Biochemist: The target is a DUF1330 domain-containing protein.

Target sequence: MGGVRSNEEEFRKLAESKNDEPFVMLNLLRFRKGGADSYARYMEGANKHVAAVGGKMIYLGKANELLNGDTRWDLVMLVKYPSRKAFLKMANDPDYLEVHKYREDSVEDAVLYATDEIHYRQFISDTE

Starting minibinder sequence: SQAELEARKARLLRKLKREYEANMAWDKAELPFSKKMLKQAEADLAADDSDDNIFDVLAFEALISNYEAALEQDPKDYPENQKAIRAMN

Structural biologist: All structures and binding effects here are computed, not measured.

Biochemist: What does the binder edit Q73F do?

Structural biologist: It ranks about the same, so the parent sequence stays. Glutamine, on the binder's second helix, rests against target A51. Phenylalanine also reaches target K48 and A52, and contacts shift elsewhere, but the broader coverage brings no net gain.

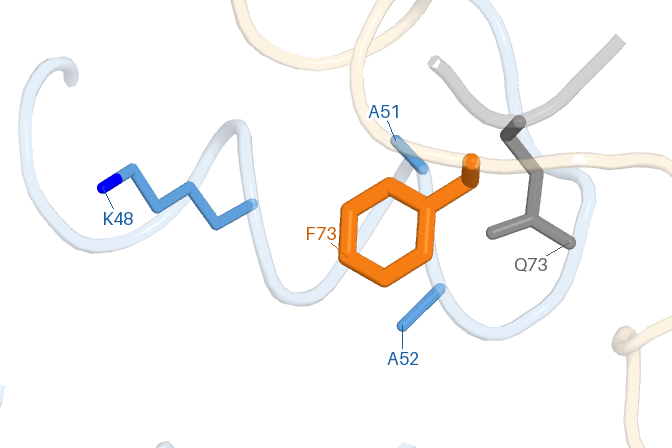
Q73F beside target K48, A51 and A52, with the old side chain gray, the new one orange and target residues blue. Each close-up shows one of several predicted models, with close polar atoms joined by dashes; the text counts only contacts that most of the models share.

Biochemist: And L58G with E61Q?

Structural biologist: The pair is computed to be roughly neutral and is not kept. Binder L58 lies against target Y39 and A40, while E61 grazes A40. The variant cannot be placed reliably, so contacts don't explain why losing leucine is tolerated.

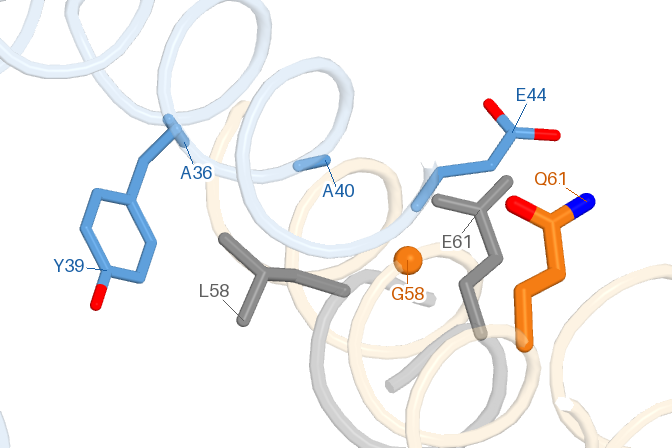
L58G and E61Q near target A36, Y39, A40 and E44.

Biochemist: How about F55W and S65P?

Structural biologist: That step ranks worse. Binder F55 leans on target K62, and binder S65 hydrogen-bonds to target N47. The new geometry is uncertain; proline may disrupt the helix, or tryptophan may be too bulky.

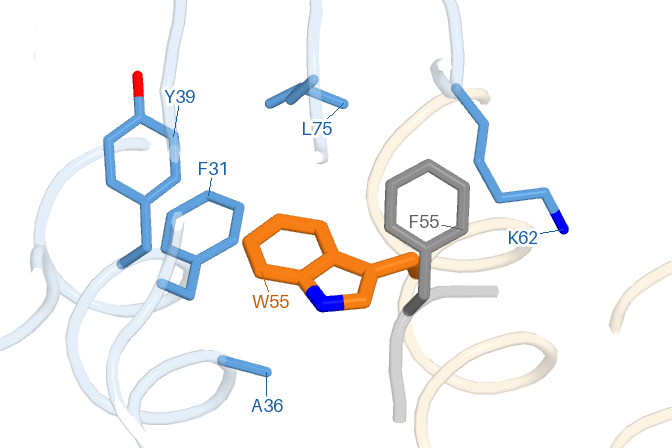
F55W among target F31, A36, Y39, K62 and L75.

Biochemist: What happens with A70N?

Structural biologist: It is expected to be a stronger binder and becomes the parent sequence. Both side chains only brush target K56, and binder N66 loses its hydrogen bond to the target M57 backbone. The contacts leave this gain unexplained.

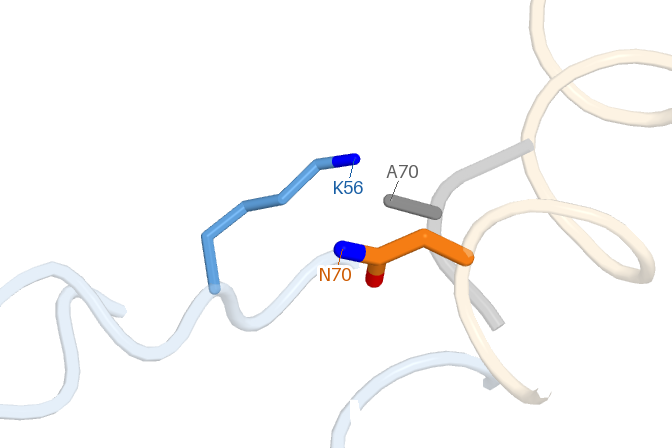
A70N next to target K56.

Biochemist: What about D52T with D56P?

Structural biologist: They rank far worse. Both binder aspartates form salt bridges with target K62, and both replacements are uncharged. Without a dependable model, I can only suggest lost charge pairing or a helix distorted by proline.

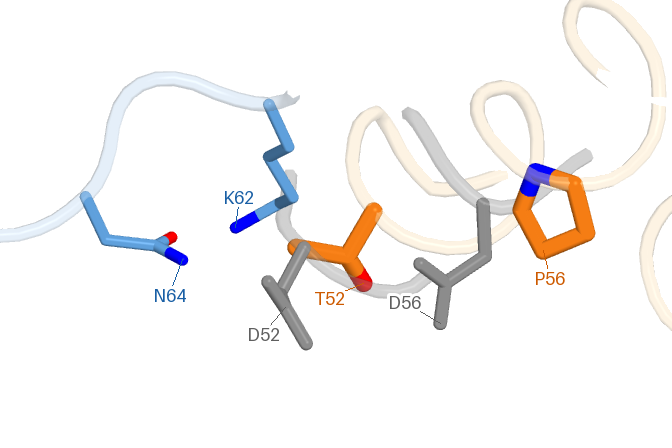
D52T and D56P near target K62 and N64.

Biochemist: And D52H, N70A and D74K on the binder?

Structural biologist: This step is computed to be strongly unfavorable. It undoes the asparagine edit and removes the aspartates paired with target K62 and K56. The new lysine might repel K56, but the variant's placement is unclear and no edit is isolated.

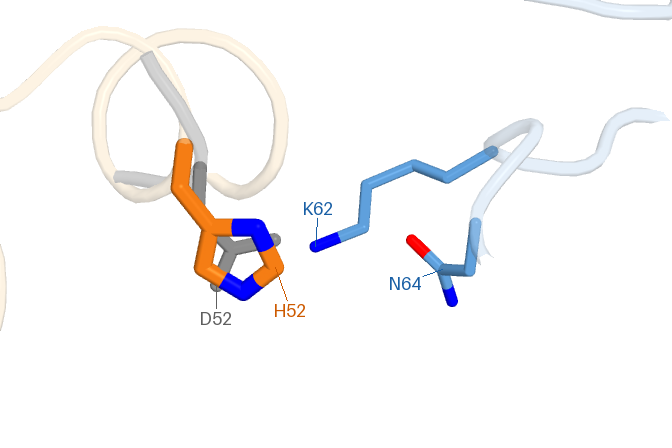
D52H beside target K62 and N64.

Biochemist: How does Q73V fare?

Structural biologist: It is expected to be a much weaker binder. Glutamine covers target A51 and A52, while valine's contacts are uncertain. Since phenylalanine is tolerated here, valine may be too short, or its branching near the backbone may suit the helix poorly.

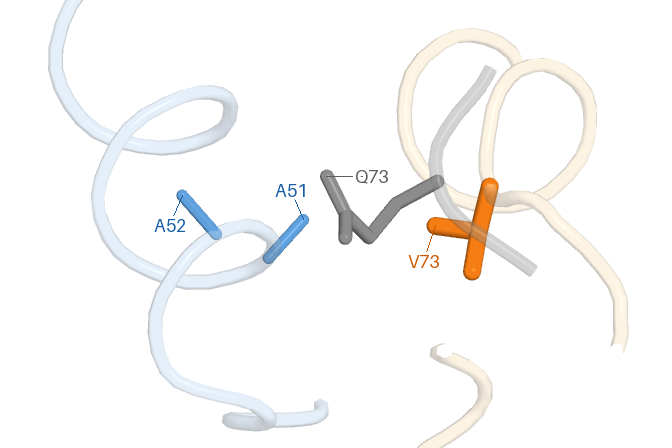
Q73V laid onto the earlier design's pose, by target A51 and A52.

Biochemist: What does D56Q do alone?

Structural biologist: It ranks about level and is not adopted. The salt bridge to target K62 disappears, and binder F55 shifts from target F31 and D74 to L75. This particular bridge therefore seems dispensable.

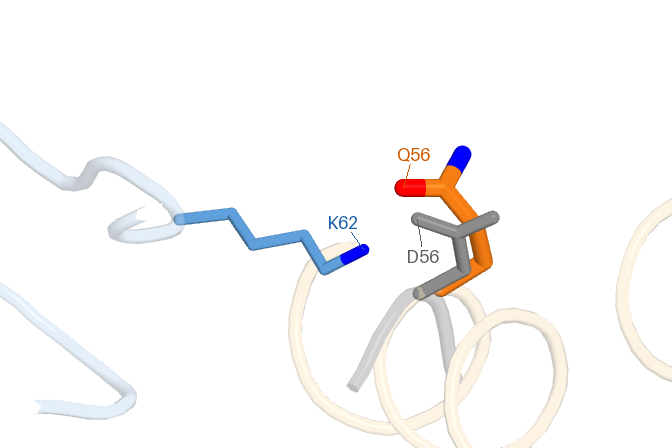
D56Q next to target K62.

Biochemist: And D56S with A59L?

Structural biologist: That pair is inferior by the score, with no reliable bound arrangement. Binder A59 only skims target L60. Since position 56 can give up its salt bridge, crowding by leucine is plausible, though serine could also contribute.

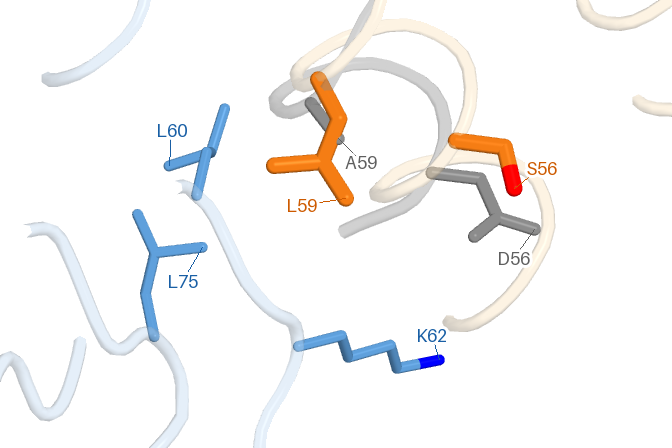
A59L and D56S near target L60, K62 and L75.

Biochemist: What about F55L?

Structural biologist: It is computed to be favorable and is carried forward. Phenylalanine touches target F31, K62 and D74; leucine retains F31 and D74. A smaller hydrophobic side chain may fit there more comfortably.

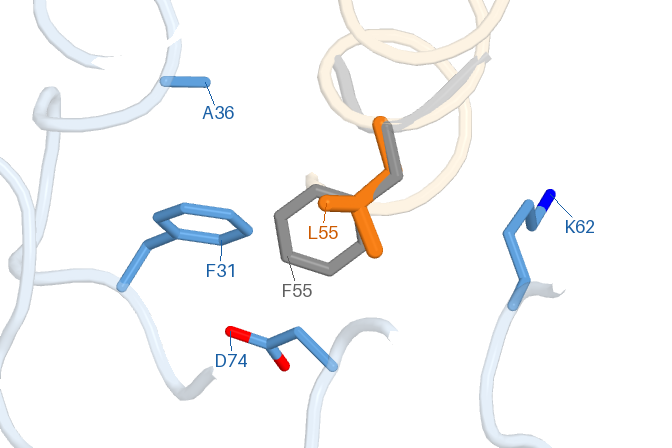
F55L among target F31, A36, K62 and D74.

Biochemist: How do R11S, L58I and A69H do together?

Structural biologist: They rank far worse. Isoleucine keeps leucine's contacts with target Y39 and A40 and adds M43, but gives up F31 and A36. Binder position 69 moves from target N47 to A51, and the binder A62 backbone loses its hydrogen bond to N47. On the first helix, serine loses arginine's faint contact with target E128. The disturbances around F31 and N47 may matter most, but the edits aren't separated.

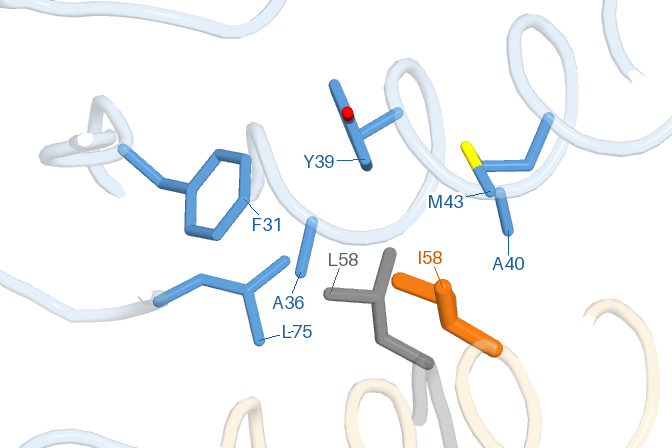
L58I among target F31, A36, Y39, A40 and M43.

Biochemist: And L55K, E61I and N66M?

Structural biologist: The ranking hardly moves, so none is kept. Lysine trades target F31 for K62 and a hydrogen bond to the target A63 backbone. Isoleucine settles against target Y39 and A40, and methionine keeps asparagine's contact with target M57. Gains and losses may cancel.

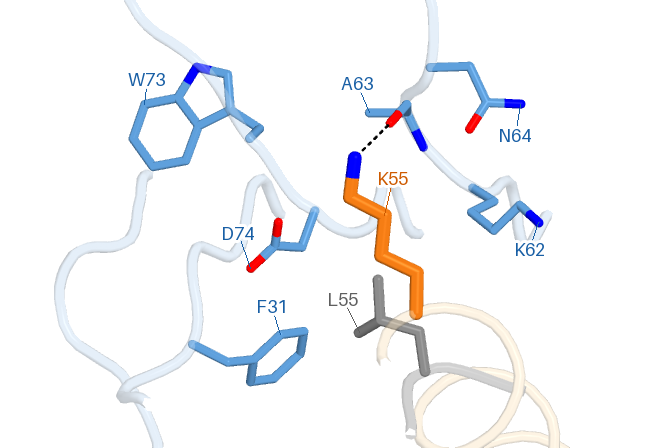
L55K near target F31, K62, A63 and D74.

Biochemist: What comes of D51H with E61K?

Structural biologist: This step ranks far better and gives the new parent sequence. Binder D51 has no lasting contact, whereas histidine hydrogen-bonds to target D74. Lysine lies against target A40, which glutamate only grazes. Removing negative charge near acidic target residues may also help, though neither edit can take sole credit.

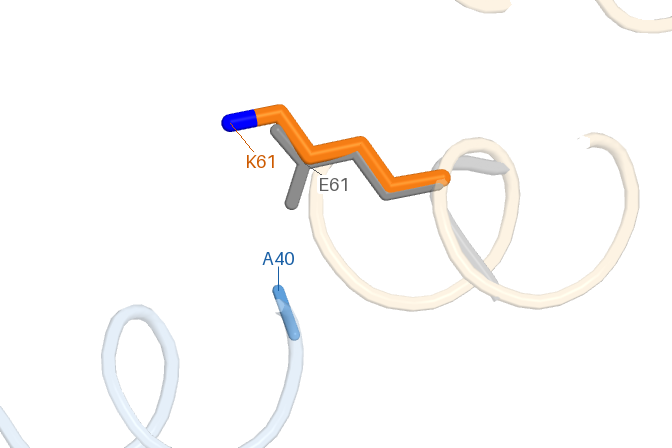
E61K beside target A40.

Biochemist: How about A3E, D56T and N70Q?

Structural biologist: They are computed to be about neutral and are left out. Binder position 3 stays off the interface, threonine replaces the salt bridge to target K62 with a hydrogen bond, and position 70 remains peripheral. Binder D74 also loses its bridge to target K56, suggesting that pairing isn't essential.

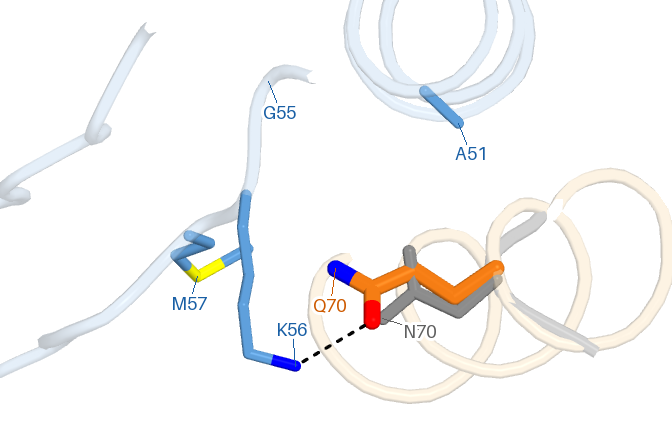
N70Q near target A51, G55, K56 and M57.

Biochemist: And L55Q with N66H?

Structural biologist: The variant is expected to be a far weaker binder. In the parent sequence, L55 meets target F31, K62 and D74, and N66 meets target M57. The new contacts are unresolved; glutamine may sacrifice hydrophobic packing, or histidine may fit badly.

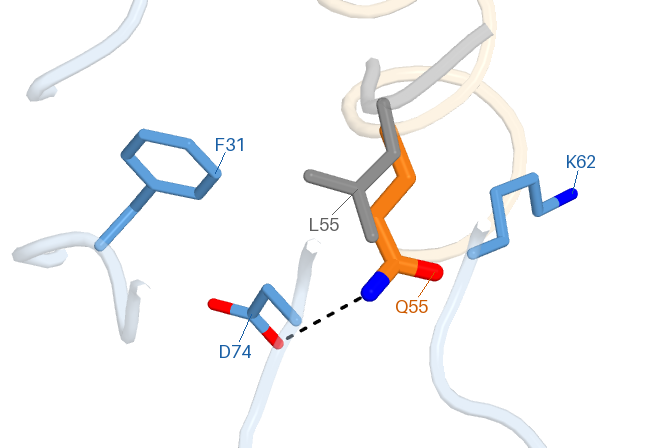
L55Q among target F31, K62 and D74.

Biochemist: What does N66M do by itself?

Structural biologist: It ranks worse. Both side chains contact target M57, so the contacts offer no explanation. The earlier neutral step containing this edit has other edits and a different parent sequence, either of which could mask a cost.

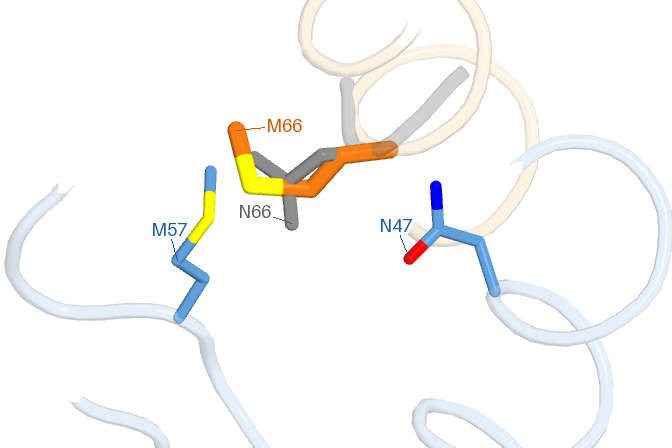
N66M beside target N47 and M57.

Biochemist: What about N23D, A62I and I64V?

Structural biologist: The combination is superior by the score, and all three carry forward. Binder A62 touches target M43; isoleucine extends to Y39, M57 and L60 as well, keeping the backbone hydrogen bond to target N47. Binder D23 merely brushes target K56, and position 64 stays out of contact. Filling that hydrophobic patch is the likeliest explanation, though no variant isolates it.

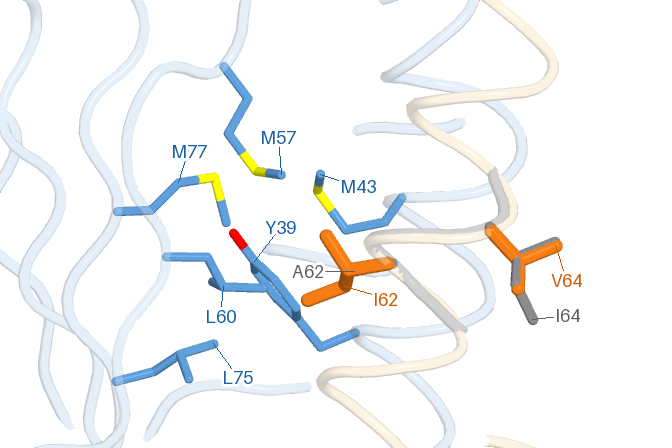
A62I and I64V with target Y39, M43, M57 and L60.

Biochemist: And L55F, L58F and L63G?

Structural biologist: They are computed to be highly unfavorable. Binder position 55 exchanges target F31 for K62, position 58 adds target L75, and glycine abandons target L60. The hydrogen bonds from binder H51 to target D74 and binder I62 to target N47 also vanish. The rings may displace the helix, while glycine may loosen it.

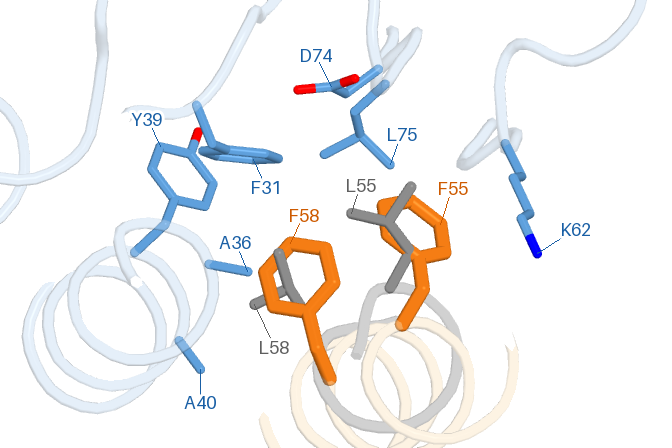
L58F and L55F among target F31, Y39, K62, D74 and L75.

Biochemist: How does D77S fare?

Structural biologist: It ranks essentially the same, and the parent sequence stands. Aspartate skims target A51, and serine skims A51 and A52. Binder D23 gains a salt bridge to target K56 without evident benefit.

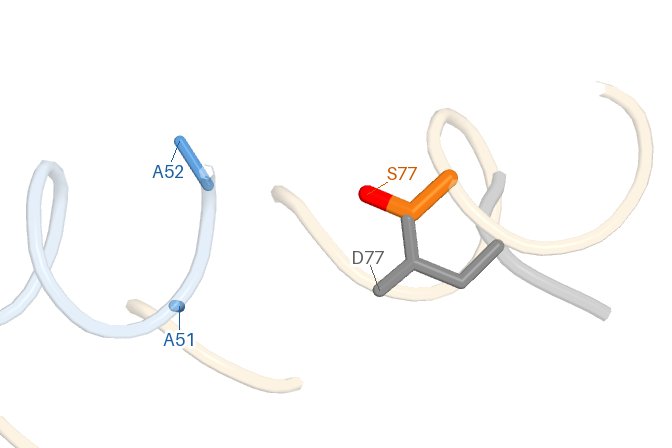
D77S near target A51 and A52.

Biochemist: Which design is best overall?

Structural biologist: The one carrying N23D, D51H, F55L, E61K, A62I, I64V and A70N. It ranks far better than the start, and its interface is predicted with confidence.

Final sequence: SQAELEARKARLLRKLKREYEADMAWDKAELPFSKKMLKQAEADLAADDSHDNILDVLAFKILVSNYEANLEQDPKDYPENQKAIRAMN

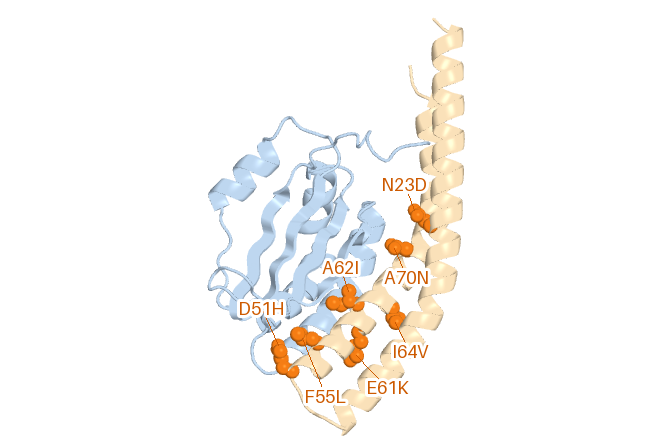
The whole final complex, with the target pale blue, the binder pale orange and side chains that differ from the start as orange spheres.

Biochemist: What does this target want from a binder?

Structural biologist: The predictions favor an aliphatic face on the binder's second helix: L55 against target F31 and D74, L58 against target F31, A36, Y39 and A40, I62 against target Y39, M43, M57 and L60, and L63 against target L60. Of these, only leucine at 55 is supported by a single edit, and one variant tolerates glycine at 58.

Around that face, they favor polar side chains. Binder H51 and S65 hydrogen-bond to target D74 and N47, respectively, and histidine at 51 with lysine at 61 outranks the acidic pair. Asparagine suits binder positions 66 and 70, and glutamine or phenylalanine suits 73. Binder D52 and D56 pair with target K62, and binder D74 with target K56, though the bridges from 56 and 74 appear expendable.

The predictions disfavor valine at binder position 73 and methionine alone at 66. They also disfavor combinations that put proline in this helix, strip several of its lysine-paired aspartates, or join aromatic rings at 55 and 58 with glycine at 63.